The target is a winged helix-turn-helix transcriptional regulator from Periweissella, or possibly one domain of it: MAPKNNLATIFFAYHEFAEVADFTAFNLNKNQHRILFLAELVPGLTIKQLLETLRISKQAFNVLFRNLAERDLVYLTPDPQDKRSKVINLTPAGLTMITEINRGQAAIIDGILAENNGDWGLALHQLASMYLTHMQE

The starting binder is a nanobody of 118 residues: QVQLQESGGGLVQAGGSLRLSCAASGYTVSDYTNGWYRQAPGKEREFVAAIFASGGTDYADSVKGRFTISRDNAKNTVYLQMNSLKPEDTAVYYCAAQDRSDADLDYWGQGTQVTVSS

Folding the sequences together gives this model.
């Protein structure tokens, strides 16, 4: 099944990008994975920025943080610009985990891009079609 | 009540070594993320080292290979072994404990001065 137009292409490609990250094999839920992903991607990420990006409450973050911290995947340091603010950091174990997840996801995405000769329009269309096929299964 | 008390600071010549201690009470050091931070005059407090509940560690790039964080669970004490000291290491050193169940709860010691002379 192919996406109807560019809006459908973007919508379903986004959902397929989310599906290619195999975070459940690492005993992560969606928001735990997103925390590790953002902490790696954005050095110096504050808790405030994280709450805004993920659109979760501070209470929800505390639950996610406790689980990740008990697994020695993350820790907090003071924000150098505002000592009342905290930065979330990956431990070496957390970095190893998200790097492995990222490697798997990147391999799939790079393969699709290569199949489409580096054309992101075609690659996004293929990703959207993959999602629509998965929806029917 | 959680209390952290640093000791072992002092004056040392460049190239020397110093061992800082952080005696903890009111919590078990092996259940928290414990760390060392430092603040030089006119600069922001910066991360130095952390030890996690698992015993894993992390270090700032500026101290990696020279400093070692450790703990003695029987004494409920966290240590920072500082080797190959440089004048740039001159600062007040603080120990800290992060409650893993609440991102807002952290505890700080009063600090101990380390001065490295050239």
């Amino acid at each position: 099944m192919a996406p109807k137009n560019n809006l459908a292409t973007i919508f379903f490609a986004y959902h397929e990008f989310a599906e290619v990250a195999d975070f459940t094999a690492f005993n992560l839920n969606k928001n735990q994975h997103r925390i590790l992903f953002l902490a790696e991607l954005v050095p110096g990420l504050t808790i405030k920025q994280l709450l805004e990006t993920l659109r979760i409450s501070k209470q929800a973050f505390n639950v996610l943080f406790r689980n990740l911290a008990e697994r020695d995947l993350v820790y907090l340091t003071p924000d150098p610009q505002d000592k009342r603010s905290k930065v979330i950091n990956l431990t070496p174990a957390g970095l190893t985990m998200i790097t492995e997840i990222n490697r798997g996801q990147a391999a799939i995405i790079d393969g699709i891009l290569a199949e489409n000769n580096g054309d992101w329009g075609l690659a996004l269309h293929q990703l959207a079609s993959m999602y629509l096929t998965h929806m029917q299964e | 009540q959680v209390q952290l008390q640093e000791s072992g600071g002092g004056l040392v010549q460049a190239g020397g070594s110093l061992r800082l201690s952080c005696a903890a009470s009111g919590y078990t050091v092996s259940d928290y993320t414990n760390g060392w931070y430092r603040q030089a005059p006119g600069k922001e407090r910066e991360f130095v080292a952390a030890i996690f509940a698992s015993g894993g560690t992390d270090y700032a790039d500026s101290v990696k290979g020279r400093f070692t964080i450790s703990r003695d669970n029987a004494k409920n004490t966290v240590y920072l072994q500082m080797n190959s000291l440089k004048p740039e290491d001159t600062a007040v050193y603080y120990c800290a404990a992060q409650d893993r169940s609440d991102a807002d709860l952290d505890y700080w010691g009063q600090g101990t001065q380390v001065t490295v002379s050239s």

The site spans a helical face of the target (including K58, F61, F65, R66 and A69), a loop bearing D72, and strands carrying Y75, L76, T77 and K86. The nanobody's CDR3 lies against the helical face and reaches L76 and K86. Its CDR2 meets D72 and Y75, while its framework aromatics Y37, F47 and W108 cover the stretch from Y75 to P78. Residues are numbered sequentially along each chain, without an antibody numbering scheme.

Every structure and binding outcome here comes from computation rather than experiment. Each step alters the reference, meaning the best design so far, and is compared with it.

The first step, D106G in CDR3, is strongly disfavored by the calculation. The binder's D106 forms a salt bridge with the target's K86, and with glycine in its place no reliable complex emerges. The charge pair is probably an important anchor, although the added flexibility of glycine could also unsettle the loop.

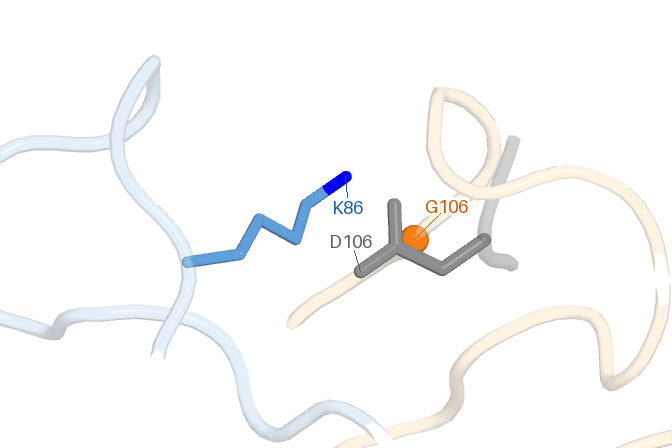
D106G beside the target's K86, with the old side chain in gray, the new one in orange and target residues in blue. Throughout, dashed lines are the polar contacts of just the one model drawn; the text goes by what most predictions agree on, which may be fewer bonds.

With D104G, also in CDR3, the modelled interaction gets weaker. The aspartate pairs with the target's K58, whereas glycine only grazes K58 and K86. A hydrogen bond appears between the binder's Q98 and the backbone of the target's L76, but apparently does not make up for the lost salt bridge. The starting design remains the reference.

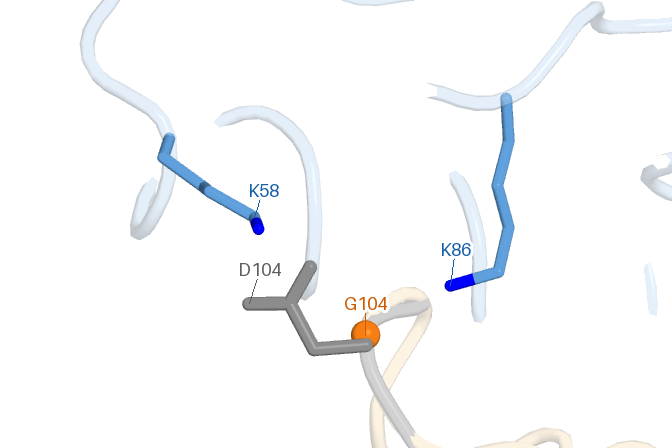
D104G with the target's K58 and K86.

The neighboring replacement A103I is predicted to improve binding. Alanine touches the target's F61 and F65 and makes a backbone hydrogen bond to K86. Isoleucine keeps these contacts, extends to I47, K58, N62 and L76, and adds a backbone hydrogen bond to N62. The likely explanation is that this largely hydrophobic pocket has more room than a methyl group can fill. A103I enters the reference.

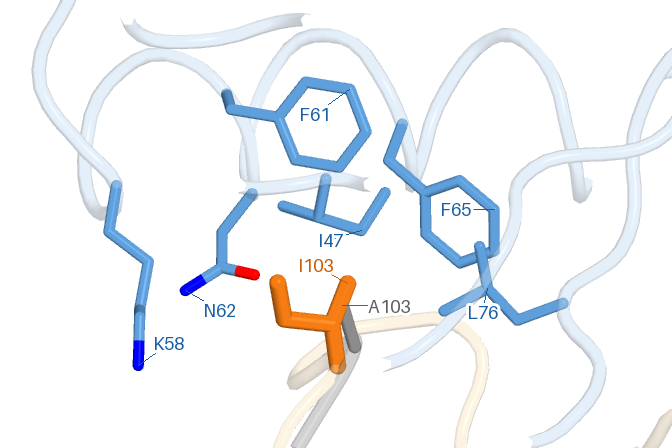
A103I among the target's I47, K58, F61, N62, F65 and L76.

R100H, in the same loop, is favored by the calculation. Arginine lies against the target's A69 and E70, while histidine rests on R66 and A69, and the binder's I103 loses contact with I47. A compact, mostly neutral ring may sit more comfortably near R66 than another positive charge, though the contacts alone do not settle the cause. R100H is carried forward.

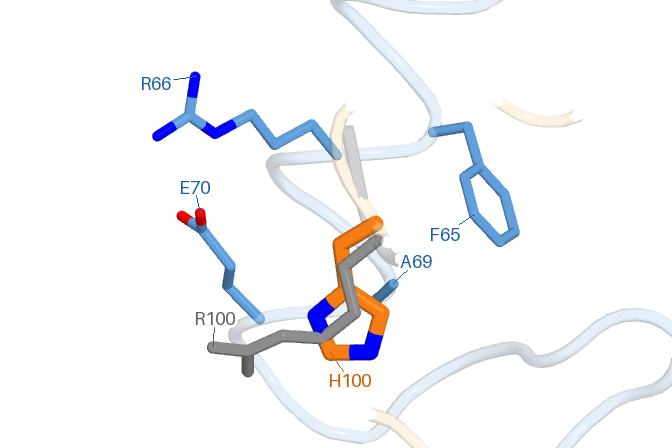
R100H with the target's F65, R66, A69 and E70.

Combining S54D in CDR2 with I103V in CDR3 gives a design predicted to bind worse. At position 54 the backbone hydrogen bond to the target's D72 survives, but the serine's side-chain bond gives way to a close approach of two negative charges. The smaller valine touches I47 but loses K58 and the backbone bond to N62. Repulsion and poorer filling of the pocket are both plausible, and this step cannot separate them. Neither replacement is kept.

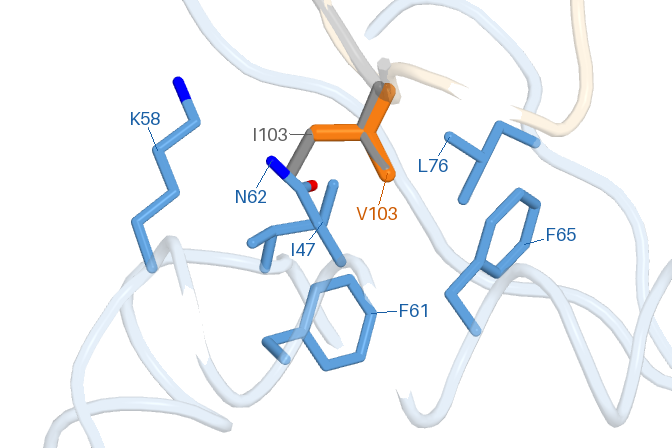
I103V among the target's I47, K58, F61, N62, F65 and L76.

After S101R in CDR3, predicted binding is essentially unchanged. Serine only brushes the target's N62 and R66, and arginine makes fuller contact with R66. Any benefit from the extra contact may be offset by bringing like charges together. The reference keeps S101.

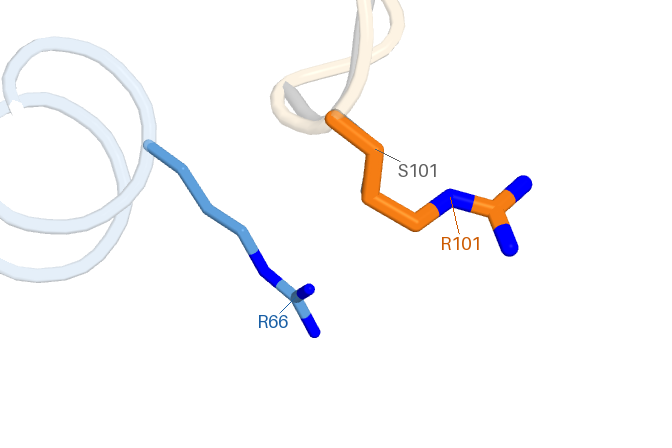
S101R beside the target's R66.

The CDR3 pair Q98G and H100R is predicted to impair binding severely. In the reference, Q98 leans on the target's L76 and H100 on R66 and A69, but the variant cannot be placed with confidence. Arginine at 100 was compatible with a bound model earlier, which casts suspicion on the loss of the glutamine, although Q98G is not tested alone. Both are discarded.

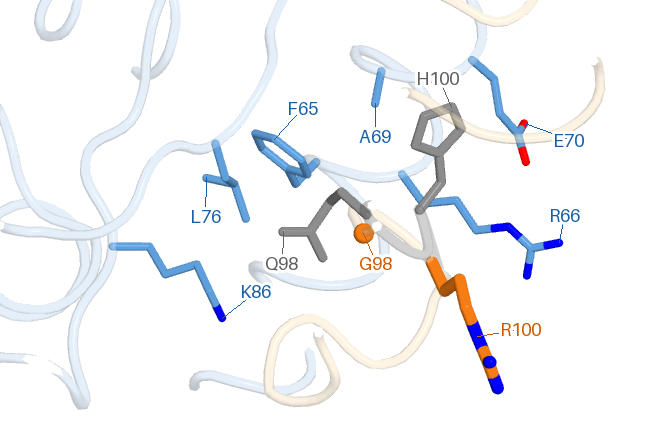
H100R and Q98G with the target's F65, R66, A69, E70, L76 and K86.

For F52E in CDR2, the modelled interaction gets much weaker. The phenylalanine ring sits against the target's D72, Y75 and T91, and the glutamate variant has no dependable bound structure. The replacement removes a broad nonpolar surface and introduces a negative charge near D72, either of which could be costly. F52 stays.

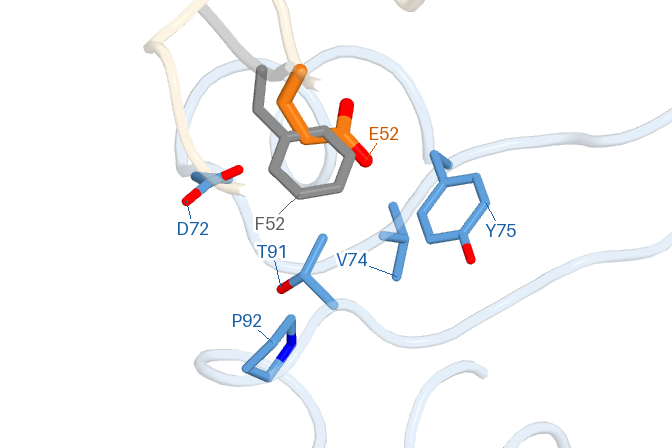
F52E with the target's D72, V74, Y75, T91 and P92.

Q98E in CDR3 is disfavored by the calculation. Glutamate preserves the contact with the target's L76, adds one with F65 and accepts a hydrogen bond from the L76 backbone. Meanwhile the binder's A53 loses its backbone hydrogen bond to D72. That loss, or the cost of placing a charge among hydrophobic residues, may outweigh the new contacts, and the reference retains glutamine.

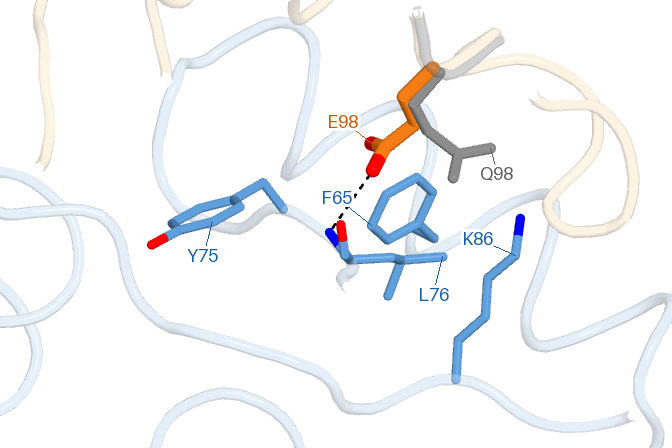
Q98E with the target's F65, Y75, L76 and K86.

A53S in CDR2 leaves predicted binding about the same. Alanine and serine both hydrogen-bond to the target's D72 through the backbone, so the added hydroxyl seems to have little to contribute. It is not adopted.

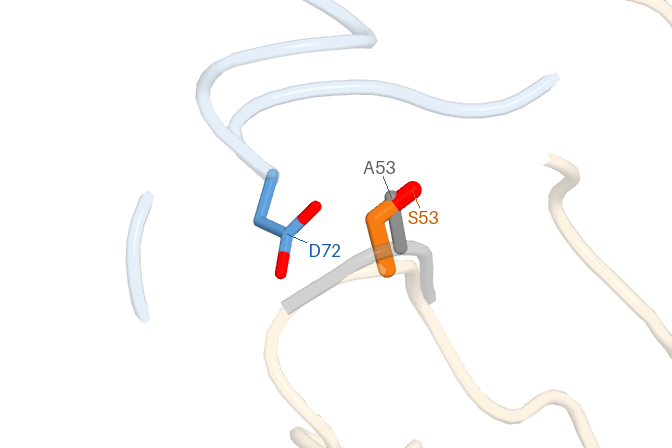
A53S beside the target's D72.

With F52Y in CDR2 and Q98M in CDR3 together, predicted binding is sharply reduced. No trustworthy model shows what becomes of the contacts of F52 with the target's D72, Y75 and T91, or of Q98 with L76. The tyrosine hydroxyl might crowd its surroundings, and methionine lacks the polar amide of glutamine, but neither can be singled out. The reference stands.

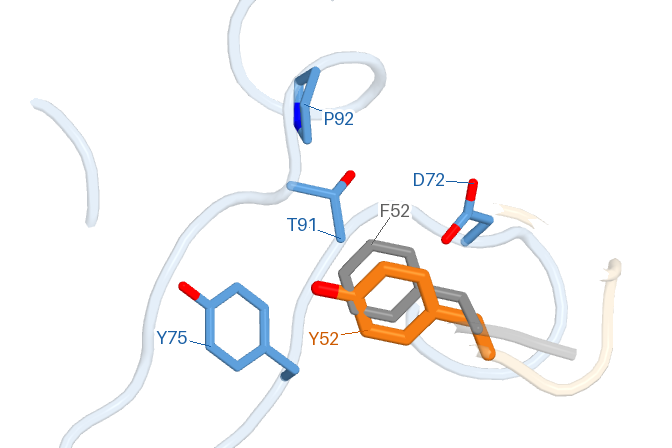
F52Y with the target's D72, Y75, T91 and P92.

The CDR2 replacements S54K and G56S yield a design predicted to bind better. Lysine gives up the serine's side-chain hydrogen bond to the target's D72, keeps the backbone bond, and lies along R71 and D72. Position 56, formerly at the margin of contact, now bonds to D72 through both backbone and hydroxyl, and the backbone of the binder's G55 joins in. In CDR3, I103 regains the target's I47, and Q98 leaves L76 and is now hydrogen-bonded to K86.

CDR2 thus cradles D72 in hydrogen bonds, with a positive charge nearby. This suits an acidic residue and probably explains the gain, though the credit belongs to the pair. Both replacements enter the reference.

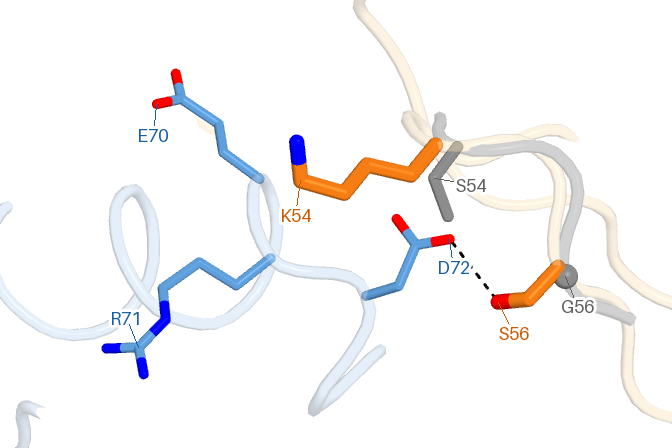
S54K and G56S with the target's E70, R71 and D72.

Q98I in CDR3 is predicted to bind far worse. An isoleucine side chain cannot reproduce the glutamine's hydrogen bond to the target's K86, and the calculation finds no convincing arrangement of the complex. The lost polar group may be responsible, perhaps along with branching close to the backbone. Q98 is retained.

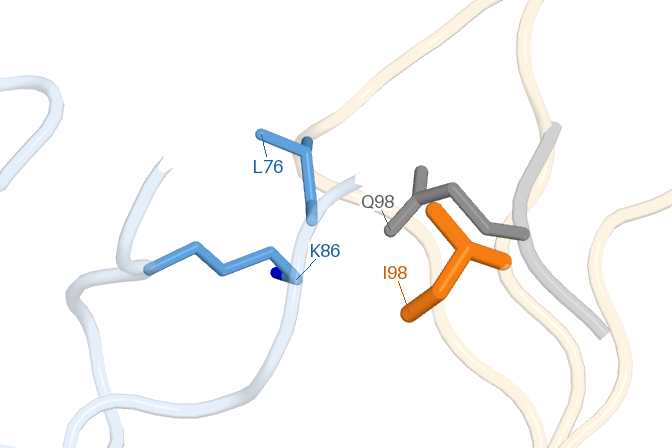
Q98I with the target's L76 and K86.

When G55H in CDR2 accompanies I103R in CDR3, the modelled interaction gets far weaker. H55 hardly reaches the target's D72, and the backbone bonds to it from positions 55 and 56 disappear. R103 hydrogen-bonds to N62 and keeps the backbone bond to K86, but loses contact with I47, K58 and F65. The binder's Q98 also shifts from K86 back to L76. The CDR2 turn may need glycine, and a charged side chain seems ill suited to the hydrophobic pocket, but their shares are unknown. Neither is carried forward.

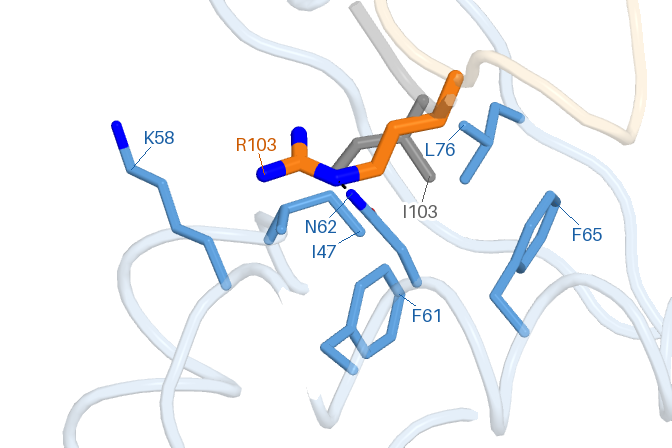
I103R among the target's I47, K58, F61, N62, F65 and L76.

Q98L in CDR3 is heavily disfavored by the calculation. Leucine settles against the target's F65 and L76, but the hydrogen bond to K86 is gone, and the binder's I103 loses contact with K58 and N62. As with glutamate, additional contact with F65 brings no net benefit. Taken together, the variants suggest that this position prefers a side chain that is polar yet uncharged.

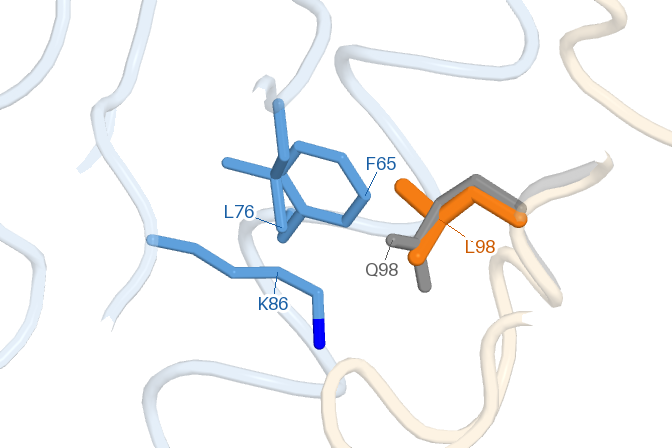
Q98L with the target's F65, L76 and K86.

The best design overall is therefore the reference carrying S54K, G56S, R100H and I103 in place of A103. It is predicted to bind far better than the start, and its interface is modelled with confidence: QVQLQESGGGLVQAGGSLRLSCAASGYTVSDYTNGWYRQAPGKEREFVAAIFAKGSTDYADSVKGRFTISRDNAKNTVYLQMNSLKPEDTAVYYCAAQDHSDIDLDYWGQGTQVTVSS

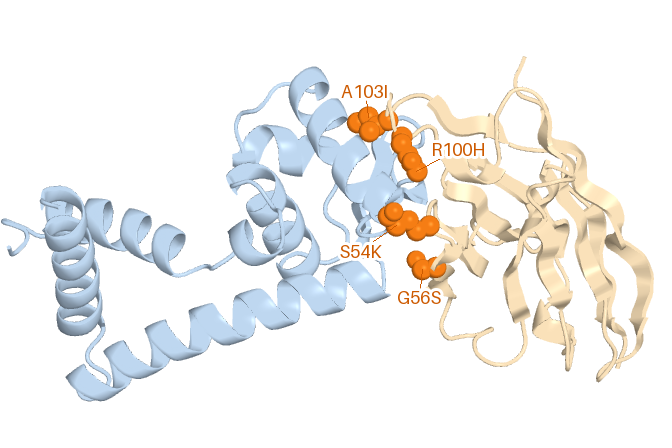
The whole final complex, with the target in pale blue, the binder in pale orange and the side chains that differ from the start as orange spheres.

For this target, the predictions favor a CDR3 that combines hydrophobic fit with charge pairing. Isoleucine at 103 fills the pocket around the target's F61, F65 and L76, while the binder's D104 and D106 pair with K58 and K86, the loss of D106 being the more costly. Histidine is preferred to arginine at 100, and glutamine at 98 outperforms glutamate, isoleucine and leucine. In CDR2, the predictions favor F52 against the target's Y75 and T91, and a turn of K54, G55 and S56 that offers hydrogen bonds to D72. The binder's Y37, F47, D58 and W108 support the interface along Y75 to P78, but are never varied. Positions 53 and 101 tolerate the replacements tried without gain.

The calculations argue against removing either CDR3 aspartate, putting an acid at 52, or trading Q98 for a charged or hydrophobic residue. On the less certain evidence of paired replacements, they also discourage an acid at 54, bulk at 55, and a smaller or positively charged side chain in place of I103.